# Side-chain swaps in a minibinder against a diguanylate cyclase

Target, a Pseudomonadota diguanylate cyclase (possibly a single domain): MQGDWPAAEASVRRMIEVALLAEHEQVARTGHMLASGILDAQGRSREARSCRLERLSLEDPLTGLPNRRHFERELASLLRPGQQLAEPLSIALIDVDRFKEINDLHSHVLGDRVLKALAGLIGTQVRQGGLPARLGGDEFVVLFRRAGVGVAAAACERLKAAVSRYPWHELVPGMAVTVSIGLAESTAGDTIESLLRRSDDDMYRAKASRG

Starting minibinder, 63 residues: MPAFDDFERRARRLRPRSPEARELRALAMRLGRTLRRLAERGDLGFALFYFFRFFRLFERRNS

This is the structural model for those sequences.
């Protein structure tokens, strides 16, 4: 049991190294997120000591939205086994389309400005009854307490419209930014992983059907 | 756990062409076995989500 955590950490560390040697930047970035998730699942910060304050904070330092830790705590509380809920719960997983291209073509600084603008739009559009959060990178999530997938979808359509109307061209002439959103409504027995996976699958299907 | 069964099947079928890709596949399979054992003891939260996403991204580059 205790040997499994160090083994998992060592495997992820090596996977990141090999991905970087193979110049697979997206794979390597996902590896860093996986490493972070493994540390959080142990219930302790391994003290990436430079990040201790960020791990204790409930807010994402770039955007000011609730962070992944805050989202996990709220969702875990709502998914407690044996809990009977009178109202459904839904999540929306949000991803910035072609975010790597934005960073590559313009700069990491411009990418950060895009993330800040998007976070503002999400916070404004889902303030009523939703908990927005940034998971890391270009990924955001909204937890809709007491909302079925229909109510969540309506909120997400308003968000897409707000993103479409945002004056991206003021950041870079000709720039337009869009998002992809996947939705999932909770079912009995869901874990954080299973609910997130269904929302991710929904997002994947939406991207695949875009024609 | 259906997600791990699906992962293991897909990972075994990959035929990566580079030494780096073969090493990544081997590491993913080893990590997957470890995460499966850990998941039997509790919810791993975002760790599993990012693990399966990591593999999907890797798999796409080798399909």

The site was mostly helical. Binder helix 2 lay along target residues M1 to A22, with leucines against the nonpolar A8, V12, M15 and V18 and salt bridges to D4 and R14. Binder helix 3 covered the target from H24 to I38 and reached its L196 and acidic E139 and D200. All structures and binding effects here were predicted by computation, not measured in a laboratory.

Each variant was built on the current lead, initially the starting design, and compared with it. Only improvements were carried forward.

## E20D

E20D was classed as neutral for predicted affinity and was not kept. The shorter acid on helix 2 still rested against target V18 and A22, suggesting that either length served.

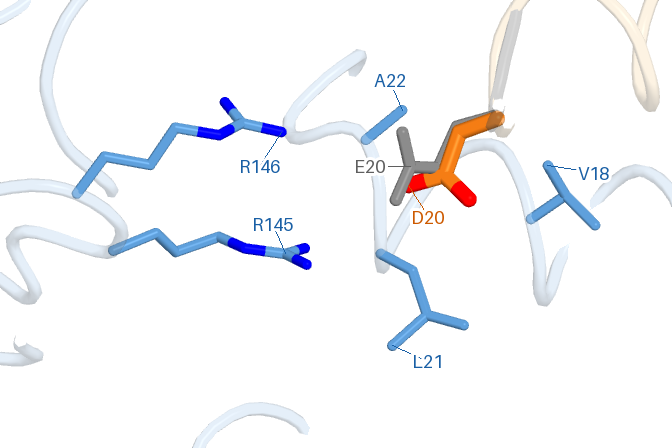
E20D near target V18, L21 and A22, with the old side chain gray, the new one orange and target residues blue. Dashes in these pictures mark polar contacts in a single prediction; a bond that most other predictions lack is treated as absent in the text.

## F51K

Set against the current lead, F51K was far inferior in predicted binding. The helix 3 phenylalanine had touched target L34, and with lysine the binder could not be placed reliably. Burying a charge beside a leucine was probably costly.

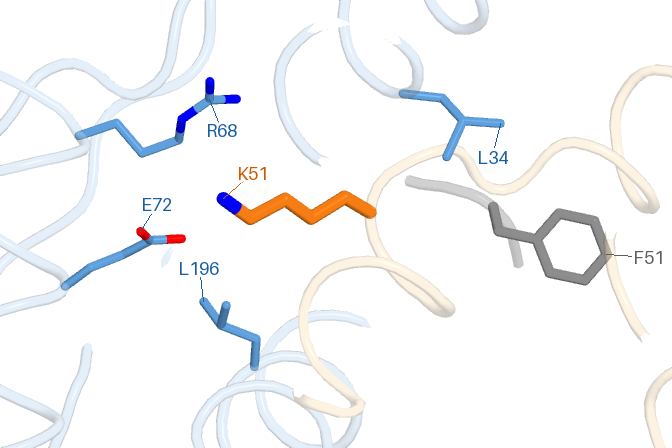
F51K with target L34, R68, E72 and L196.

## E23R

Much weaker binding was computed for E23R. The helix 2 glutamate had formed a salt bridge with target R14 and leaned on V18, whereas the variant gave no dependable complex. Reversing the charge likely turned attraction into repulsion.

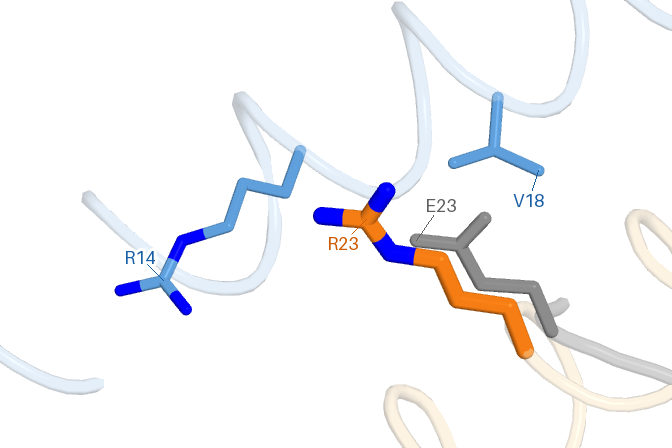
E23R with target R14 and V18.

## F51W

F51W brought a predicted loss in complex formation. Tryptophan still met target L34, but binder F54 lost target G31 while binder L35 gained target I38. The larger ring may have disturbed the neighboring fit.

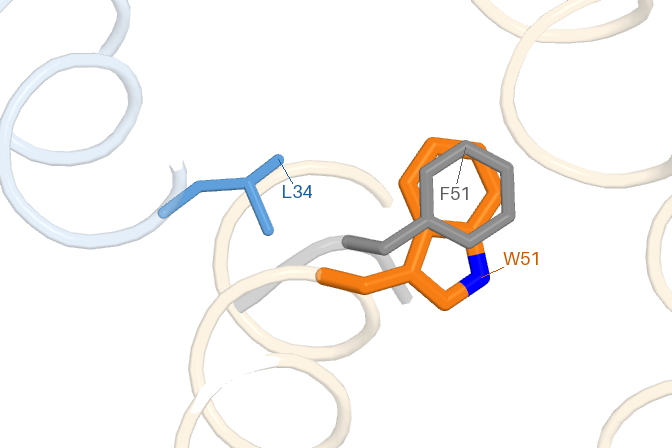
F51W beside target L34.

## L24A

With L24A, the modelled grip on the target loosened. The helix 2 leucine had covered target M15 and V18, while alanine only grazed V18. Binder E20 and E23 also lost their nonpolar contacts, so the leucine seemed to seat this end of the helix.

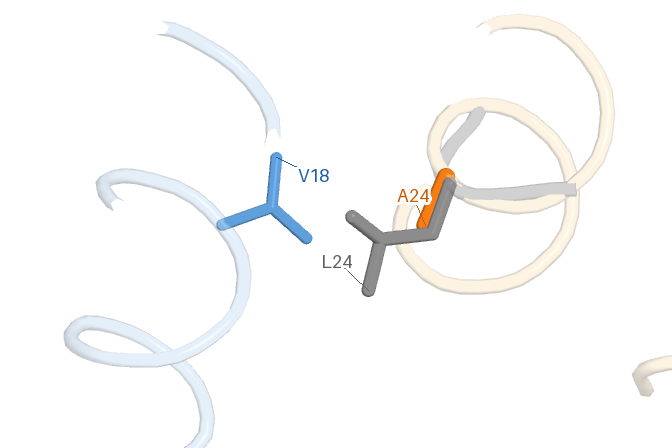
L24A beside target V18.

## A3P

A3P was predicted to enhance affinity and became the current lead. The helix 1 alanine had just brushed target R197, and proline made no lasting contact. The binder shifted, its L24 gaining target A19 and its F46 losing target E72. Any benefit was presumably indirect, as the contacts at position 3 did not explain it.

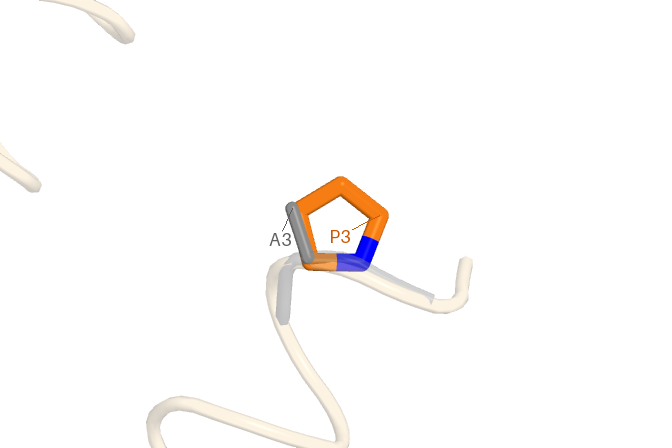
A3P, with no target residue near enough to draw.

## E23K and L27Y

The variant carrying E23K and L27Y was far inferior to the current lead in modelled binding. The original helix 2 residues had both engaged target R14, with the leucine also against M15, and no reliable placement remained. Charge reversal or tyrosine's bulk could have been responsible.

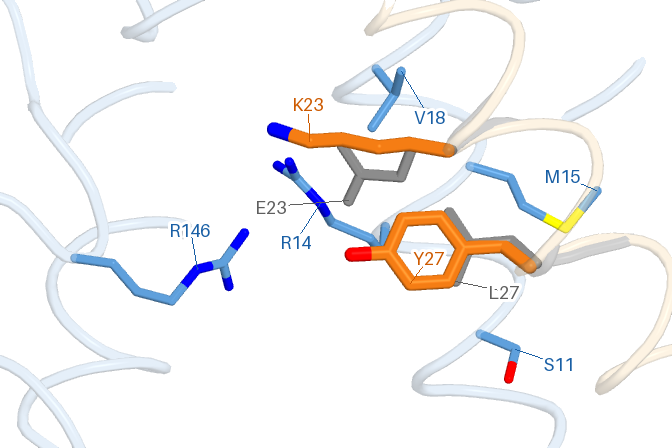
E23K and L27Y with target S11, R14, M15 and V18.

## E23R and T34L

Computation gave much weaker binding for E23R with T34L. The helix 2 threonine had sat against target D4 and A8, but the new arrangement was uncertain. E23R had done similar damage alone, so little could be learned about the leucine.

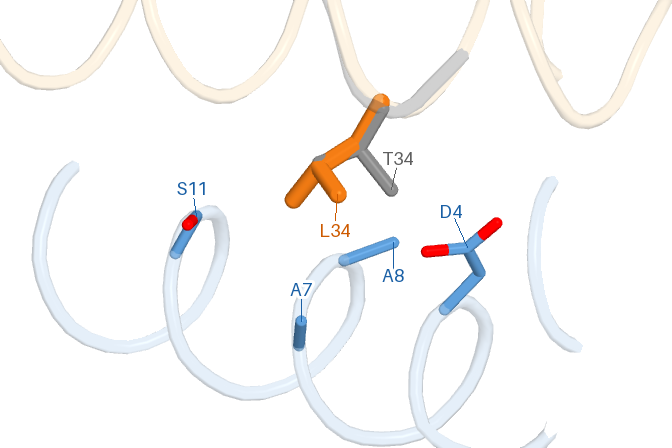
T34L with target D4, A7, A8 and S11.

## E23R and F54I

Together, E23R and F54I caused a large predicted loss in binding. Arginine kept contact with target V18, but the salt bridge to R14 was gone. On helix 3, isoleucine touched target T30 and L34, giving up the ring's reach to M15, V27 and G31. Both swaps may have contributed.

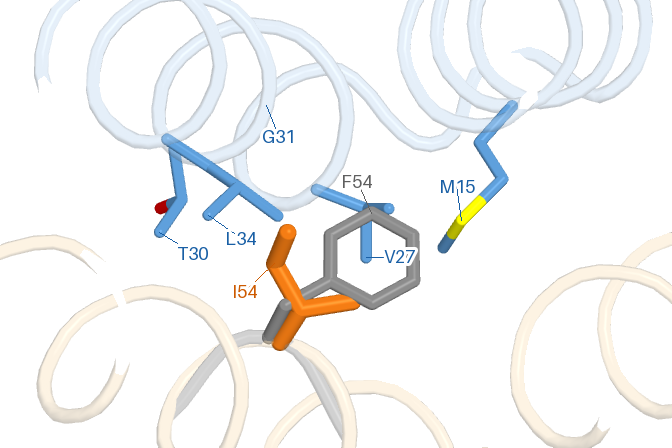
F54I with target M15, V27, T30, G31 and L34.

## F51I and F54L

The predicted grip loosened sharply with F51I and F54L. The helix 3 rings had spanned target M15, V27, T30, G31 and L34, and without them the binder found no convincing position. Smaller aliphatic side chains perhaps filled this surface poorly, though neither swap was tested alone.

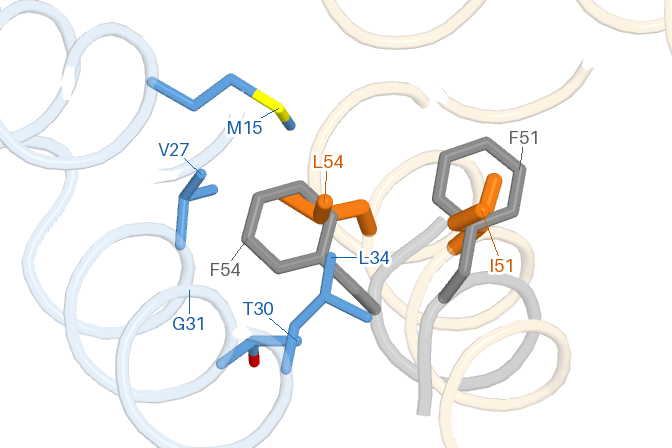
F51I and F54L with target M15, V27, T30, G31 and L34.

## A47V

A47V was classed as raising predicted affinity and joined A3P in the current lead. Like alanine, valine on helix 3 lay against target G37 and I38, where glycine plausibly left room for a larger partner. Binder F46 gained target R68, F71 and E72. The added packing apparently outweighed losing a salt bridge from binder R41 to target D4 and a hydrogen bond from binder R61 to target H24.

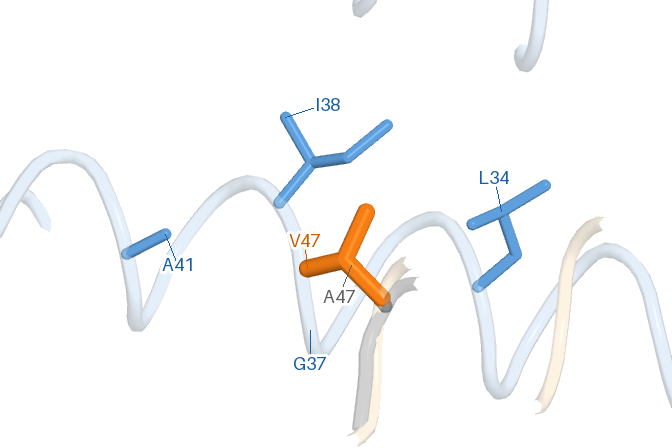
A47V with target L34, G37, I38 and A41.

## L38W and F54M

L38W with F54M was about level with the current lead in computed binding and was not kept. On helix 2, tryptophan retained target D4 and W5, added M1 and A8, and hydrogen-bonded to D4. Methionine kept target M15 and T30 but traded V27 and G31 for L34. Binder L31 lost target S11, V12 and M15, so gains and losses may have cancelled.

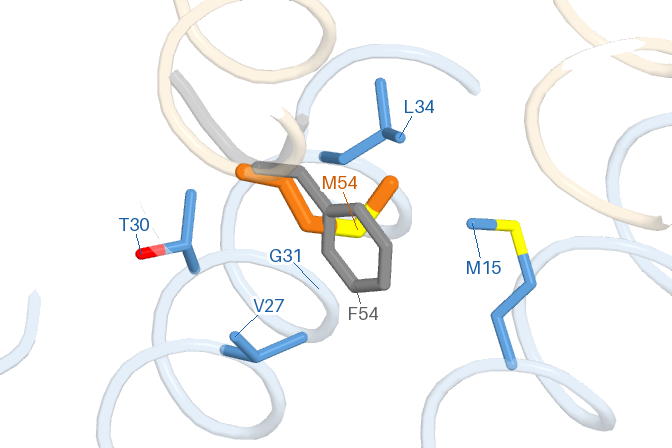
F54M with target M15, V27, T30, G31 and L34.

## L24I and L27D

For L24I with L27D, computed binding was much weaker. Isoleucine held target V18 and A19 but lost M15. Aspartate stayed against target R14 and M15 without forming a salt bridge. A charge beside methionine was a plausible cost, but the two effects could not be separated.

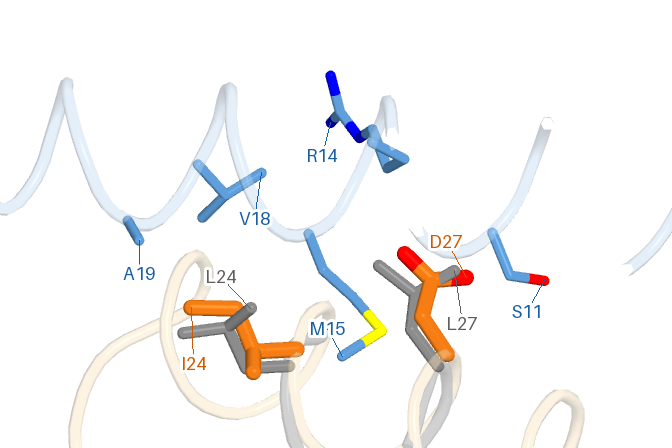
L24I and L27D with target R14, M15, V18 and A19.

## F52M

The predicted consequence of F52M was a loss in binding. The helix 3 ring had rested on target E193, whereas methionine found no consistent partner. Binder F46 also came away from target R68, F71 and E72, suggesting that the ring helped position the helix.

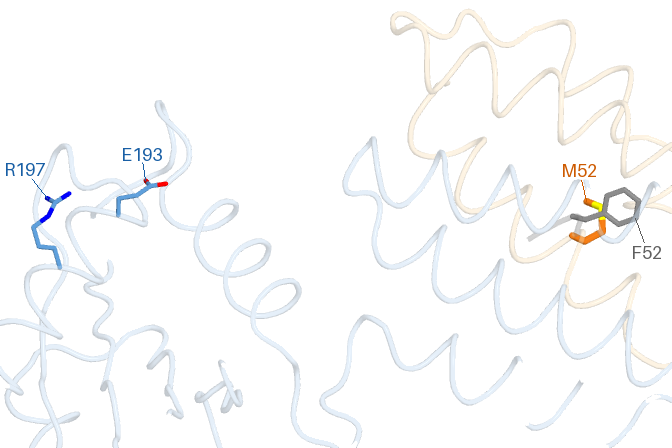
F52M with target E193 and R197.

## V47A and F55L

V47A with F55L slackened the modelled grip. Alanine still touched target G37 and I38, and neither residue at position 55 on helix 3 made steady contact. Binder F46 lost the target contacts that had arrived with valine. That fitted an undoing of the earlier gain, although F55L may also have mattered.

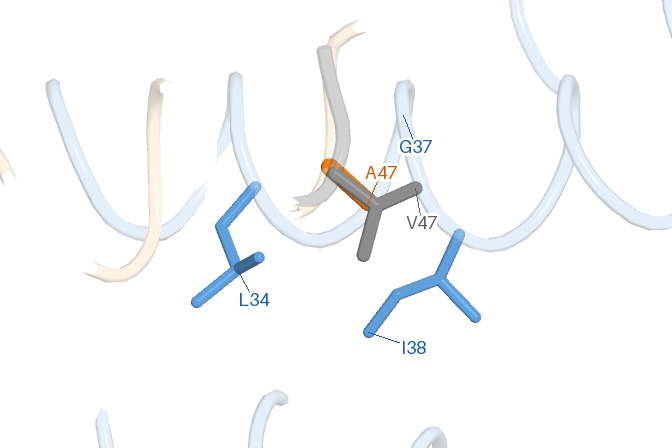
V47A with target L34, G37 and I38.

## L57F

L57F was predicted to be affinity-neutral, leaving the current lead unchanged. The ring on helix 3 met target Q26 and T30, as leucine had. Binder F46 gained a backbone hydrogen bond to target E72, while binder L44 lost target W5.

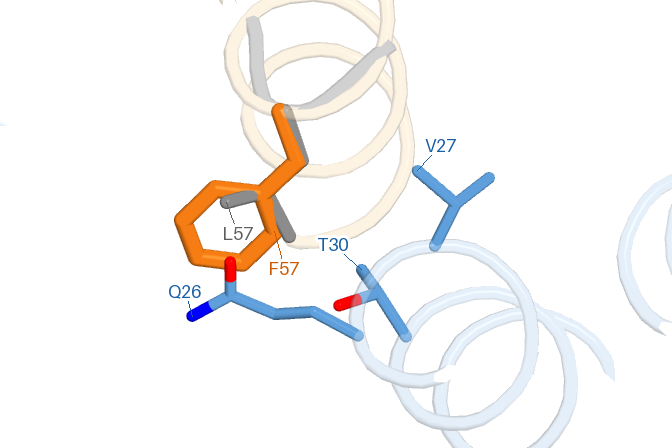
L57F with target Q26, V27 and T30.

## A28Q and L57F

A28Q with L57F was superior to the current lead in predicted binding, and both swaps were kept. Glutamine on helix 2 only skimmed target M15, as alanine had, while phenylalanine kept target Q26 and lost T30. Since L57F alone was neutral, the gain pointed to A28Q or the combination, but the contacts did not explain it.

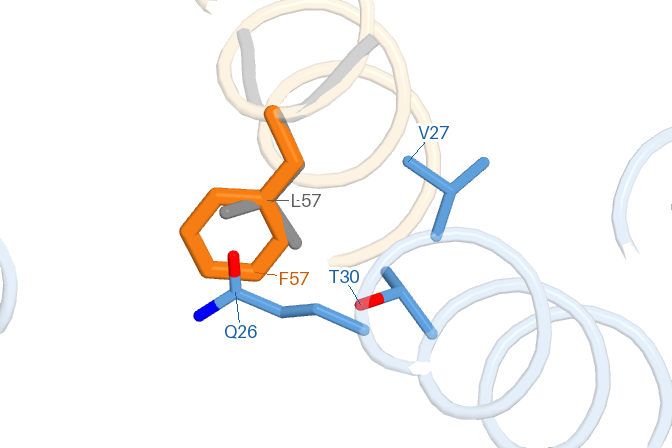
L57F, in the paired variant, with target Q26, V27 and T30.

## L27Q and R53N

Far weaker binding was computed for L27Q with R53N, and the complex could not be modelled with confidence. Binder L27 had covered target R14 and M15, while R53 on helix 3 had touched target T30 and formed salt bridges with E139 and D200. Losing either the nonpolar cover or the charge could have accounted for it.

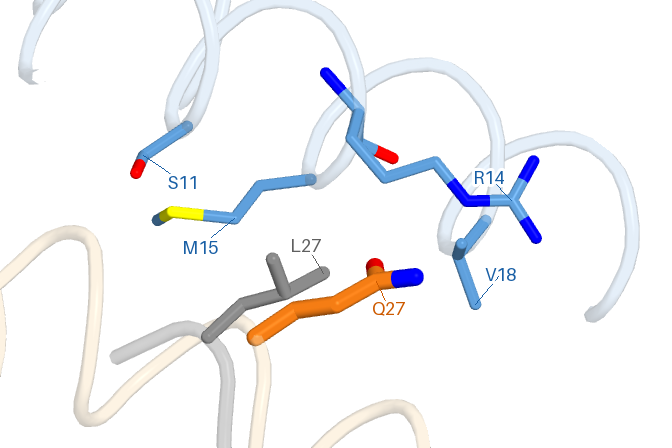
L27Q with target S11, R14, M15 and V18.

## The final design

The best design carried A3P, A28Q, A47V and L57F. It had a confidently modelled interface and was predicted to bind far better than the start.

Final sequence: MPPFDDFERRARRLRPRSPEARELRALQMRLGRTLRRLAERGDLGFVLFYFFRFFRFFERRNS

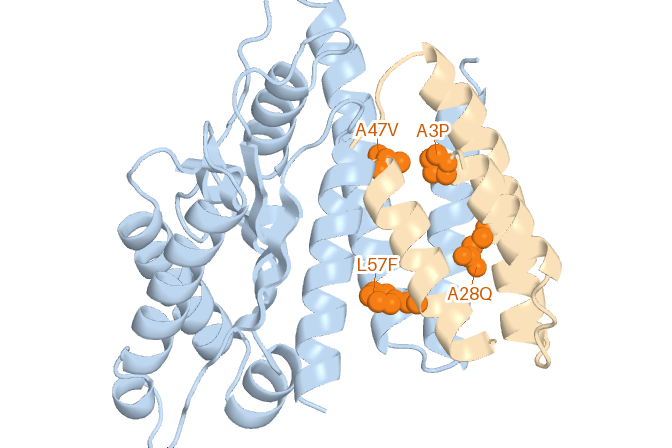
The final complex, with the target pale blue, the binder pale orange and the swapped side chains as orange spheres.

## What this target wants from a binder

On binder helix 2, the predictions favored leucines at 24 and 27 over target M15 and V18, although position 27 was only changed in pairs. They also favored glutamate at 23, opposite target R14. Binder position 20 accepted either acid.

On helix 3, they favored valine at 47 against target G37 and I38, and phenylalanines at 51 and 52 against target L34 and E193, respectively. Paired swaps gave less direct support for keeping binder R53 by the target's acids, and a ring or perhaps methionine at 54. Binder P3, and Q28 together with F57, helped without an evident direct contact to explain it.

The predictions argued against a positive charge at binder position 23, alanine at 24, lysine or tryptophan at 51, methionine at 52 and, more tentatively, polar side chains at 27.